Student: The target is the transcription regulator TrmB C-terminal domain-containing protein from Nitrosocosmicus.

Target sequence: MKIFEELWNMAIPFAIRKKELEYENKKDTKRITGDSENIQREIEVLTLTCKKDLTMLSSNNFLCLLLNKFSFIKSLSSILQRGISIKILAINVDEYLVKQIASINESLQSIRPIQLGFSNKIGDLNEMIMIFNDKNLLRVNYNQDNLLIAVFSNQEHAVLVQQLMFEKYWNEAES

Starting minibinder: NKKEELEELIKEAIELIKEVEKNGSSKYDKEINKILKKLQEALDKFEDDDEELIWVLKSLIRFLKPYIFDN

Tutor: All the structures and outcomes we discuss are computed, and none is measured.

Student: What does E52→K, in the binder's third helix, do?

Tutor: It is predicted to impair binding. The binder's E52 hydrogen-bonds to the target's T29, S153 and Q155 and lies against A158. Lysine reverses the charge and cannot accept hydrogen bonds, which may explain the loss, but the mutant has no reliable pose to inspect.

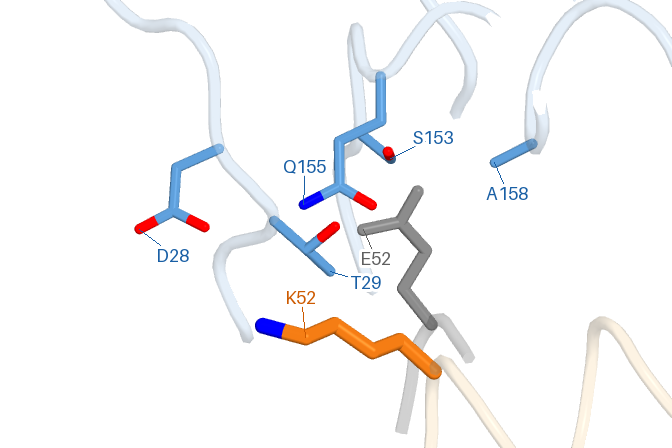
E52→K near the target's T29, S153, Q155 and A158, with the old side chain gray, the new one orange and target residues blue. Throughout, dashed lines are the polar contacts of just the one model drawn; the text follows the consensus of the predictions, so the two can differ.

Student: And E52→R?

Tutor: This too is predicted to impair binding, again without a trustworthy pose. Like lysine, arginine is long and positive, so the patch around the target's T29 and A158 seems to dislike such side chains.

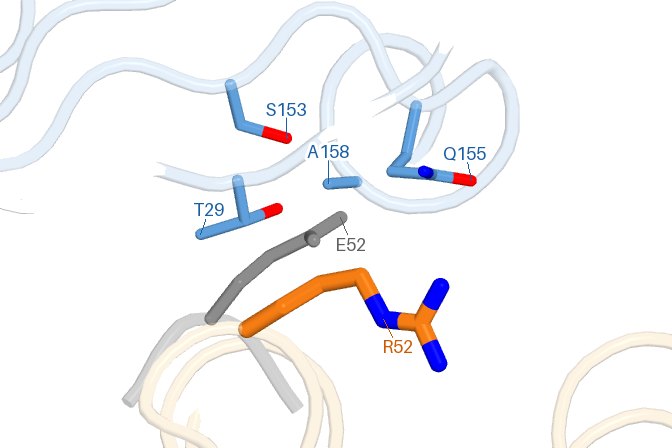
E52→R beside the target's T29, S153, Q155 and A158.

Student: What about W55→L, S59→Y and R62→M together, along the same helix?

Tutor: The combination is predicted to impair binding. In the starting binder, W55 rests on the target's R139, S59 hydrogen-bonds to Q162, and R62 only grazes the region around I122 and M165. Leucine offers less surface than tryptophan, and tyrosine may be too big for serine's place. With the new pose uncertain, no single replacement can be blamed.

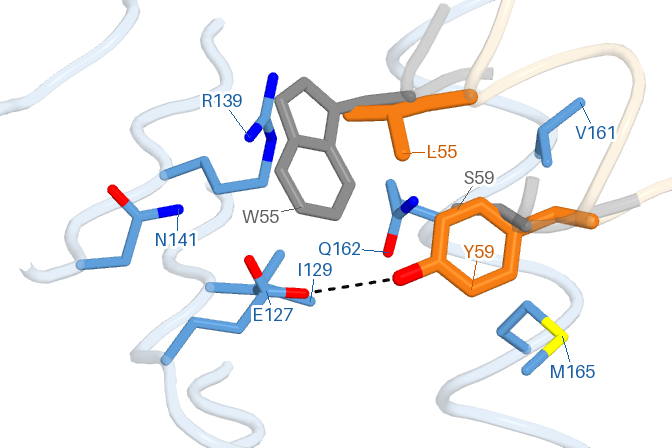
W55→L and S59→Y with target residues including R139 and Q162.

Student: Suppose the binder takes E51→R, E52→D and R62→I.

Tutor: That is predicted to impair binding, and no dependable pose emerges. The binder's E51 forms a salt bridge with the target's R31, whereas arginine would set positive against positive. Aspartate at 52 may also be too short to reach glutamate's partners. Neither effect is isolated.

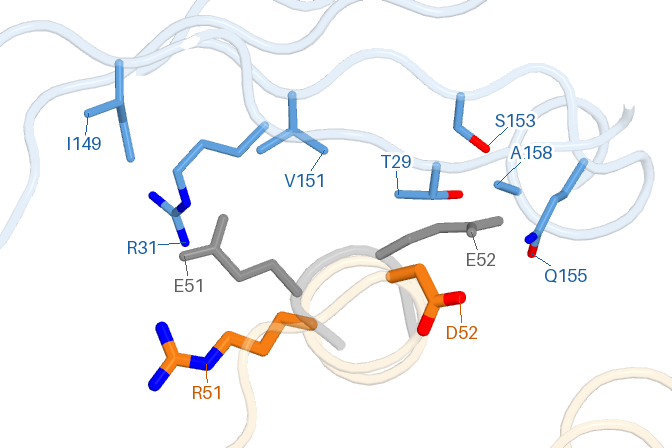
E51→R and E52→D near the target's T29, R31, S153 and Q155.

Student: And E51→Q with R62→I?

Tutor: This pair is also predicted to impair binding, leaving the pose unresolved. Glutamine has roughly glutamate's shape but lacks the charge for a salt bridge with the target's R31. Both mutants at binder position 51 remove that charge, but both also carry R62→I, which could be responsible.

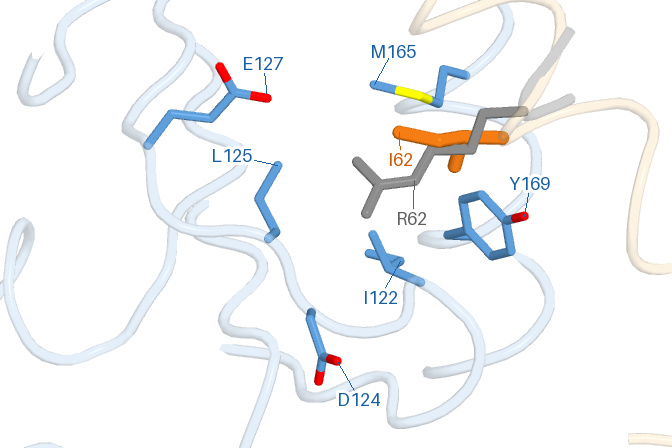
R62→I among the target's I122, D124, L125, E127 and M165.

Student: What happens with E52→L?

Tutor: It is predicted to improve binding greatly, and this mutant becomes the current lead. Leucine gives up glutamate's hydrogen bonds and nestles against the target's T29, S153 and A158. The pose shifts as well: the binder's Y28 now meets the target's L164 and K168, and its E31 meets L164. Meanwhile the binder's I14 and L60 leave the target's V161, and its Y67 loses a hydrogen bond to K168.

I infer that this patch prefers a nonpolar side chain to a charge of either sign. Burying a charge means stripping away water, a cost that hydrogen bonds may not repay. Part of the gain may also come from the new pose.

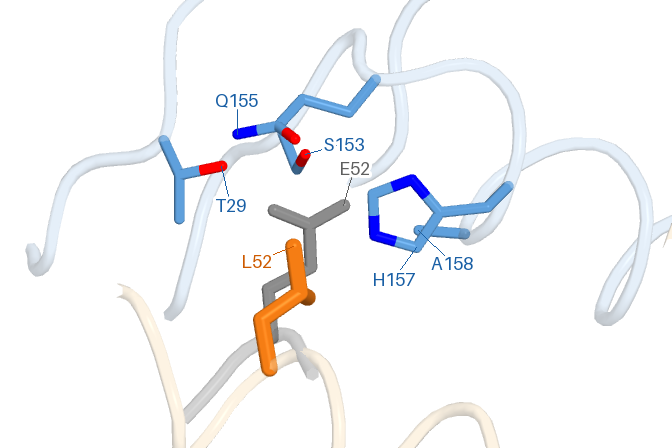
E52→L beside the target's T29, S153, Q155 and A158.

Student: Building on that, what about E31→D in the binder's second helix?

Tutor: Predicted binding is essentially unchanged, so the current lead stays. Either acid touches the target's L164 and sits near its negatively charged E167. Shortening the side chain apparently neither spoils the contact nor relieves the repulsion.

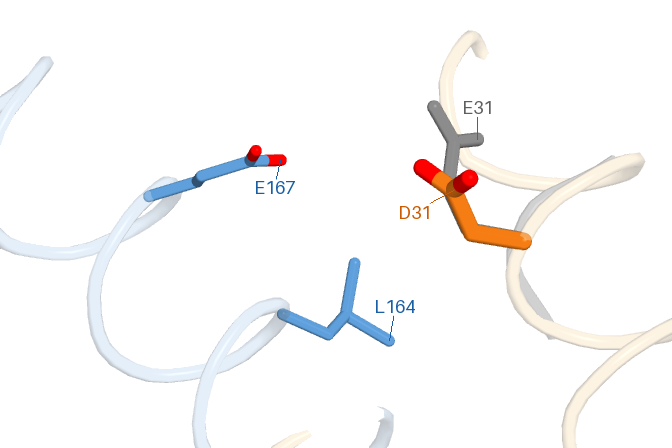
E31→D near the target's L164 and E167.

Student: And R62→F in the third helix?

Tutor: It makes little difference to predicted binding and is not kept. In the current lead, R62 hydrogen-bonds to the backbone of the target's I122 and leans on M165. Phenylalanine trades that bond for nonpolar contact with I122, M165 and Y169, while the pose moves and the binder's L52 leaves the target's T29. The gains and losses seem to cancel.

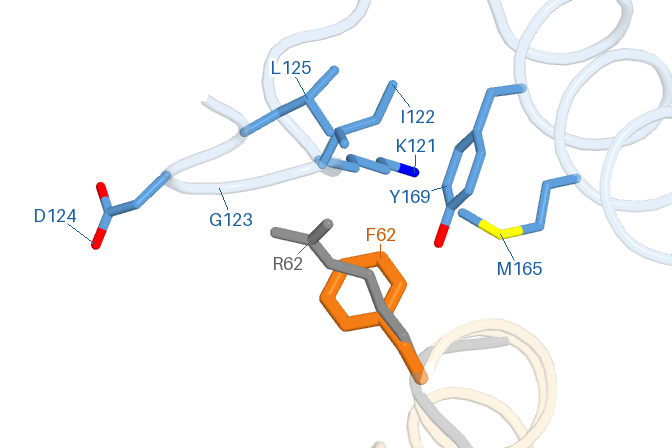
R62→F beside the target's I122, M165 and Y169.

Student: How does the binder fare with K18→Q, D48→G and F63→I?

Tutor: Together they are predicted to improve binding, and all are carried into the current lead. Position 18, in the first helix, and position 48, in a loop, make no lasting target contact before or after. At 63, isoleucine keeps phenylalanine's contacts with the target's L164 and M165 but lets go of K168. The binder's Y67 now lies against K168, and its Y28 hydrogen-bonds to the target's N171. A smaller nonpolar residue may let its neighbors settle, though glycine could also ease the loop, so the credit stays shared.

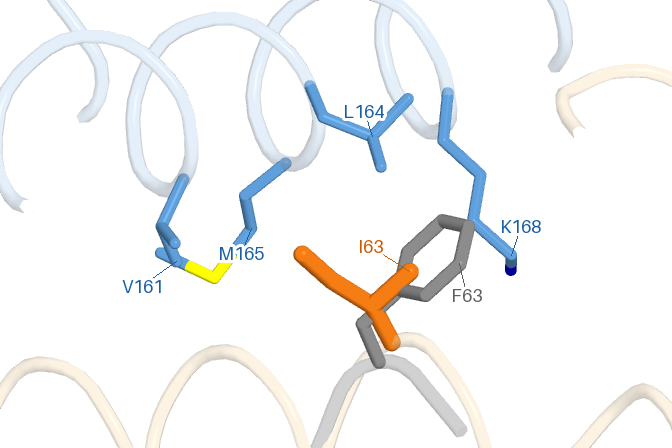
F63→I near the target's V161, L164, M165 and K168.

Student: What of L39→Y in the second helix?

Tutor: It is predicted to impair binding severely. Tyrosine touches the target's H157 just as leucine does, but contacts elsewhere vanish: the binder's Y28 loses the target's K168 and N171, and its E31 loses L164. The larger ring may nudge the helix away from the target.

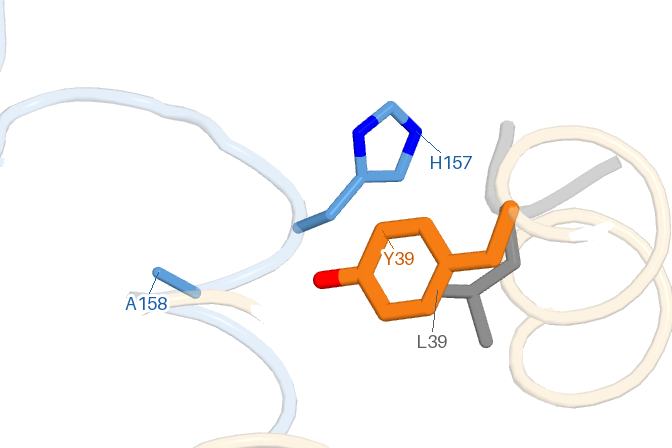
L39→Y by the target's H157 and A158, with the old binder laid onto the new pose.

Student: And N23→E in the first helix?

Tutor: Predicted binding stays about level, and the current lead is retained. Neither side chain has a stable target contact, so the added charge probably has little to act on.

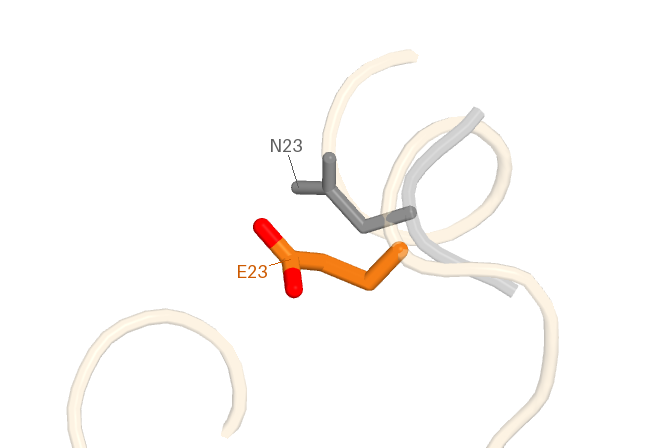
N23→E, with no target residue close enough to be drawn.

Student: What follows from I32→V with L52→R?

Tutor: The pair is predicted to impair binding sharply, and no credible pose remains. The binder's I32, in the second helix, only brushes the target's L164, while its L52 sits against T29 and A158. Arginine is the likelier cause, since it is also unfavorable alone in the starting design, but trimming I32 could contribute.

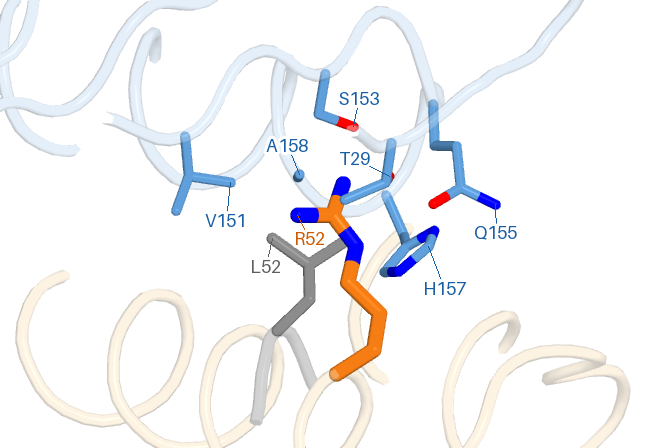
L52→R near the target's T29, S153 and A158, with the mutant laid onto the earlier design's pose.

Student: Take D29→E, I35→T and Y67→F in the binder.

Tutor: This set is predicted to impair binding. Position 29 makes no persistent target contact with either acid, and phenylalanine at 67 lies on the target's K168 as tyrosine does. In the second helix, I35 spans the target's L160, V161 and L164, whereas threonine no longer reaches L164. The binder's E31 loses L164 too. A smaller, more polar residue plausibly suits this greasy surface less well, though it is not tested alone.

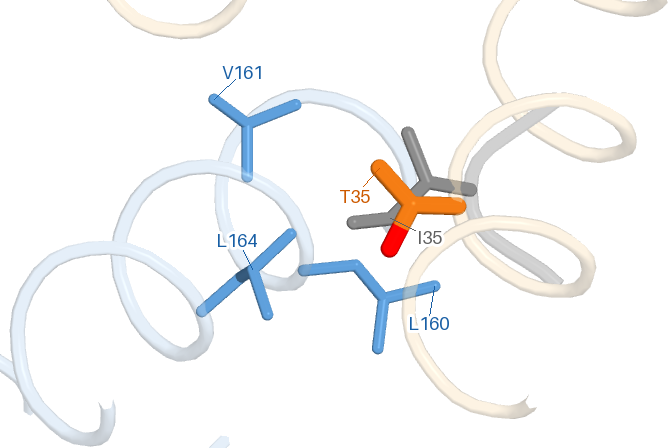
I35→T against the target's L160, V161 and L164.

Student: And E21→L with Y67→F?

Tutor: These are predicted to improve binding, and both enter the current lead. Position 21, in the first helix, has no regular target contact either way, and F67 keeps the contact with the target's K168 without a hydroxyl. The binder's L60 regains the target's V161, but its E31, L39 and L52 lose L164, H157 and A158 respectively. The contacts do not clearly explain the gain, and because Y67→F also appears in the preceding mutant, it cannot be called beneficial by itself.

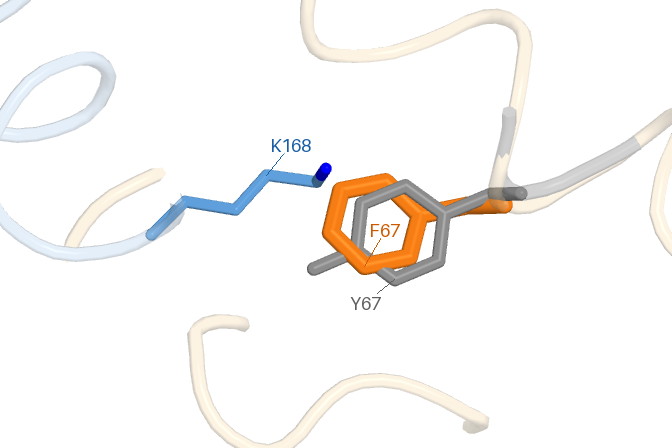
Y67→F beside the target's K168.

Student: What about the binder replacements E31→Y and I63→R?

Tutor: They are predicted to impair binding by a wide margin. Tyrosine at 31 removes the acid near the target's E167 and touches L164. Arginine at 63 keeps the target's M165 but leaves L164, reaching Y169 and hydrogen-bonding to the backbone of I122. Elsewhere, the binder's A42 loses the target's H157, and its W55 loses a hydrogen bond to E127. A charge at a nonpolar site near the target's positive K168 may be the trouble, but the tyrosine cannot be cleared.

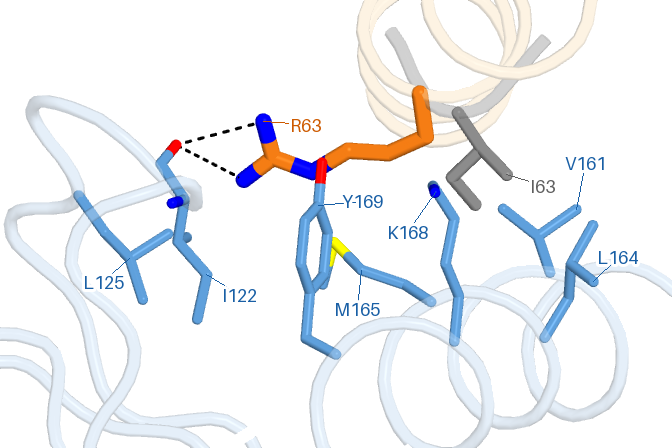
I63→R among the target's I122, L164, M165, K168 and Y169.

Student: And E47→A, L53→K and P66→G?

Tutor: That mutant is predicted to impair binding heavily. The binder's loop position 47 has no consistent target contact before or after. In the third helix, lysine at 53 loses leucine's faint touch on the target's H157, and glycine at 66 just skims K168. The binder's R62 even gains a hydrogen bond to the target's I122 backbone, and its F67 gains L164. The contacts do not account for the drop; lysine and glycine might instead unsettle the binder's own fold.

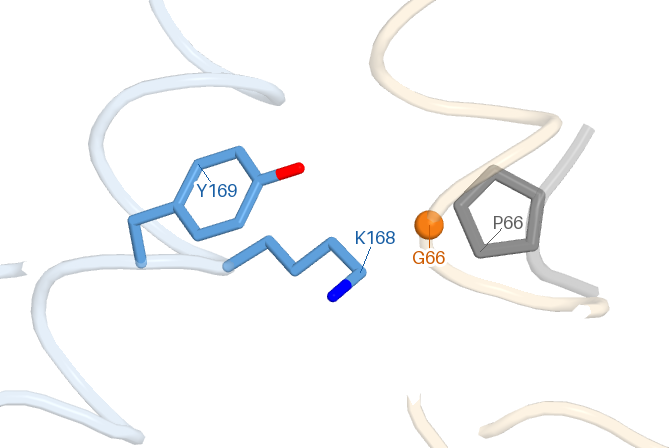
P66→G near the target's K168 and Y169.

Student: What does V56→T do in the third helix?

Tutor: It leaves predicted binding much the same and is not adopted. Valine contacts the target's H157, A158 and V161, while the similarly shaped threonine keeps H157 and V161. The binder's L52 picks up the target's A158 and S153, and its R62 bonds to the I122 backbone, perhaps making up the difference.

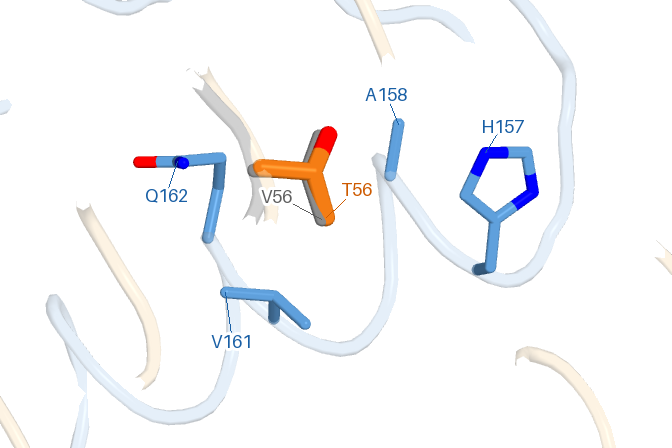
V56→T beside the target's H157, A158, V161 and Q162.

Student: Which design is best overall?

Tutor: The one carrying K18→Q, E21→L, D48→G, E52→L, F63→I and Y67→F. It is predicted to bind far better than the start, with a confidently modelled interface.

Final sequence: NKKEELEELIKEAIELIQEVLKNGSSKYDKEINKILKKLQEALDKFEGDDELLIWVLKSLIRILKPFIFDN

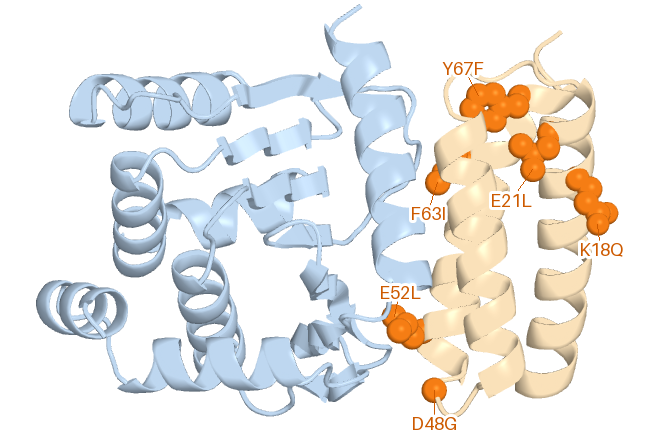
The final complex, with the target pale blue, the binder pale orange and side chains that differ from the start as orange spheres.

Student: So what does this target want from a binder?

Tutor: The predictions favor nonpolar cover along the target helix running through H157, L160, V161, L164 and M165. The binder supplies it with I35, A42, V56, L60 and I63, while its Y28 and F67 lie against the target's K168. The clearest single preference is leucine at binder position 52, beside the target's T29.

Polar contacts surround this patch. The binder's D49 and E51 form salt bridges with the target's R31, and its K38 forms one with E156. Its S59 hydrogen-bonds to the target's Q162, its Y28 to N171, and its W55 to E127 while covering I129, L137 and R139. These are features of the modelled interface, and none is tested alone.

The predictions argue against a charge at binder position 52 and tyrosine at 39. More tentatively, they discourage removing the acid at 51, shrinking 35 or 55, enlarging 59, placing arginine at 63, or combining lysine at 53 with glycine at 66. They tolerate glutamate at 23, aspartate at 31, threonine at 56 and phenylalanine at 62.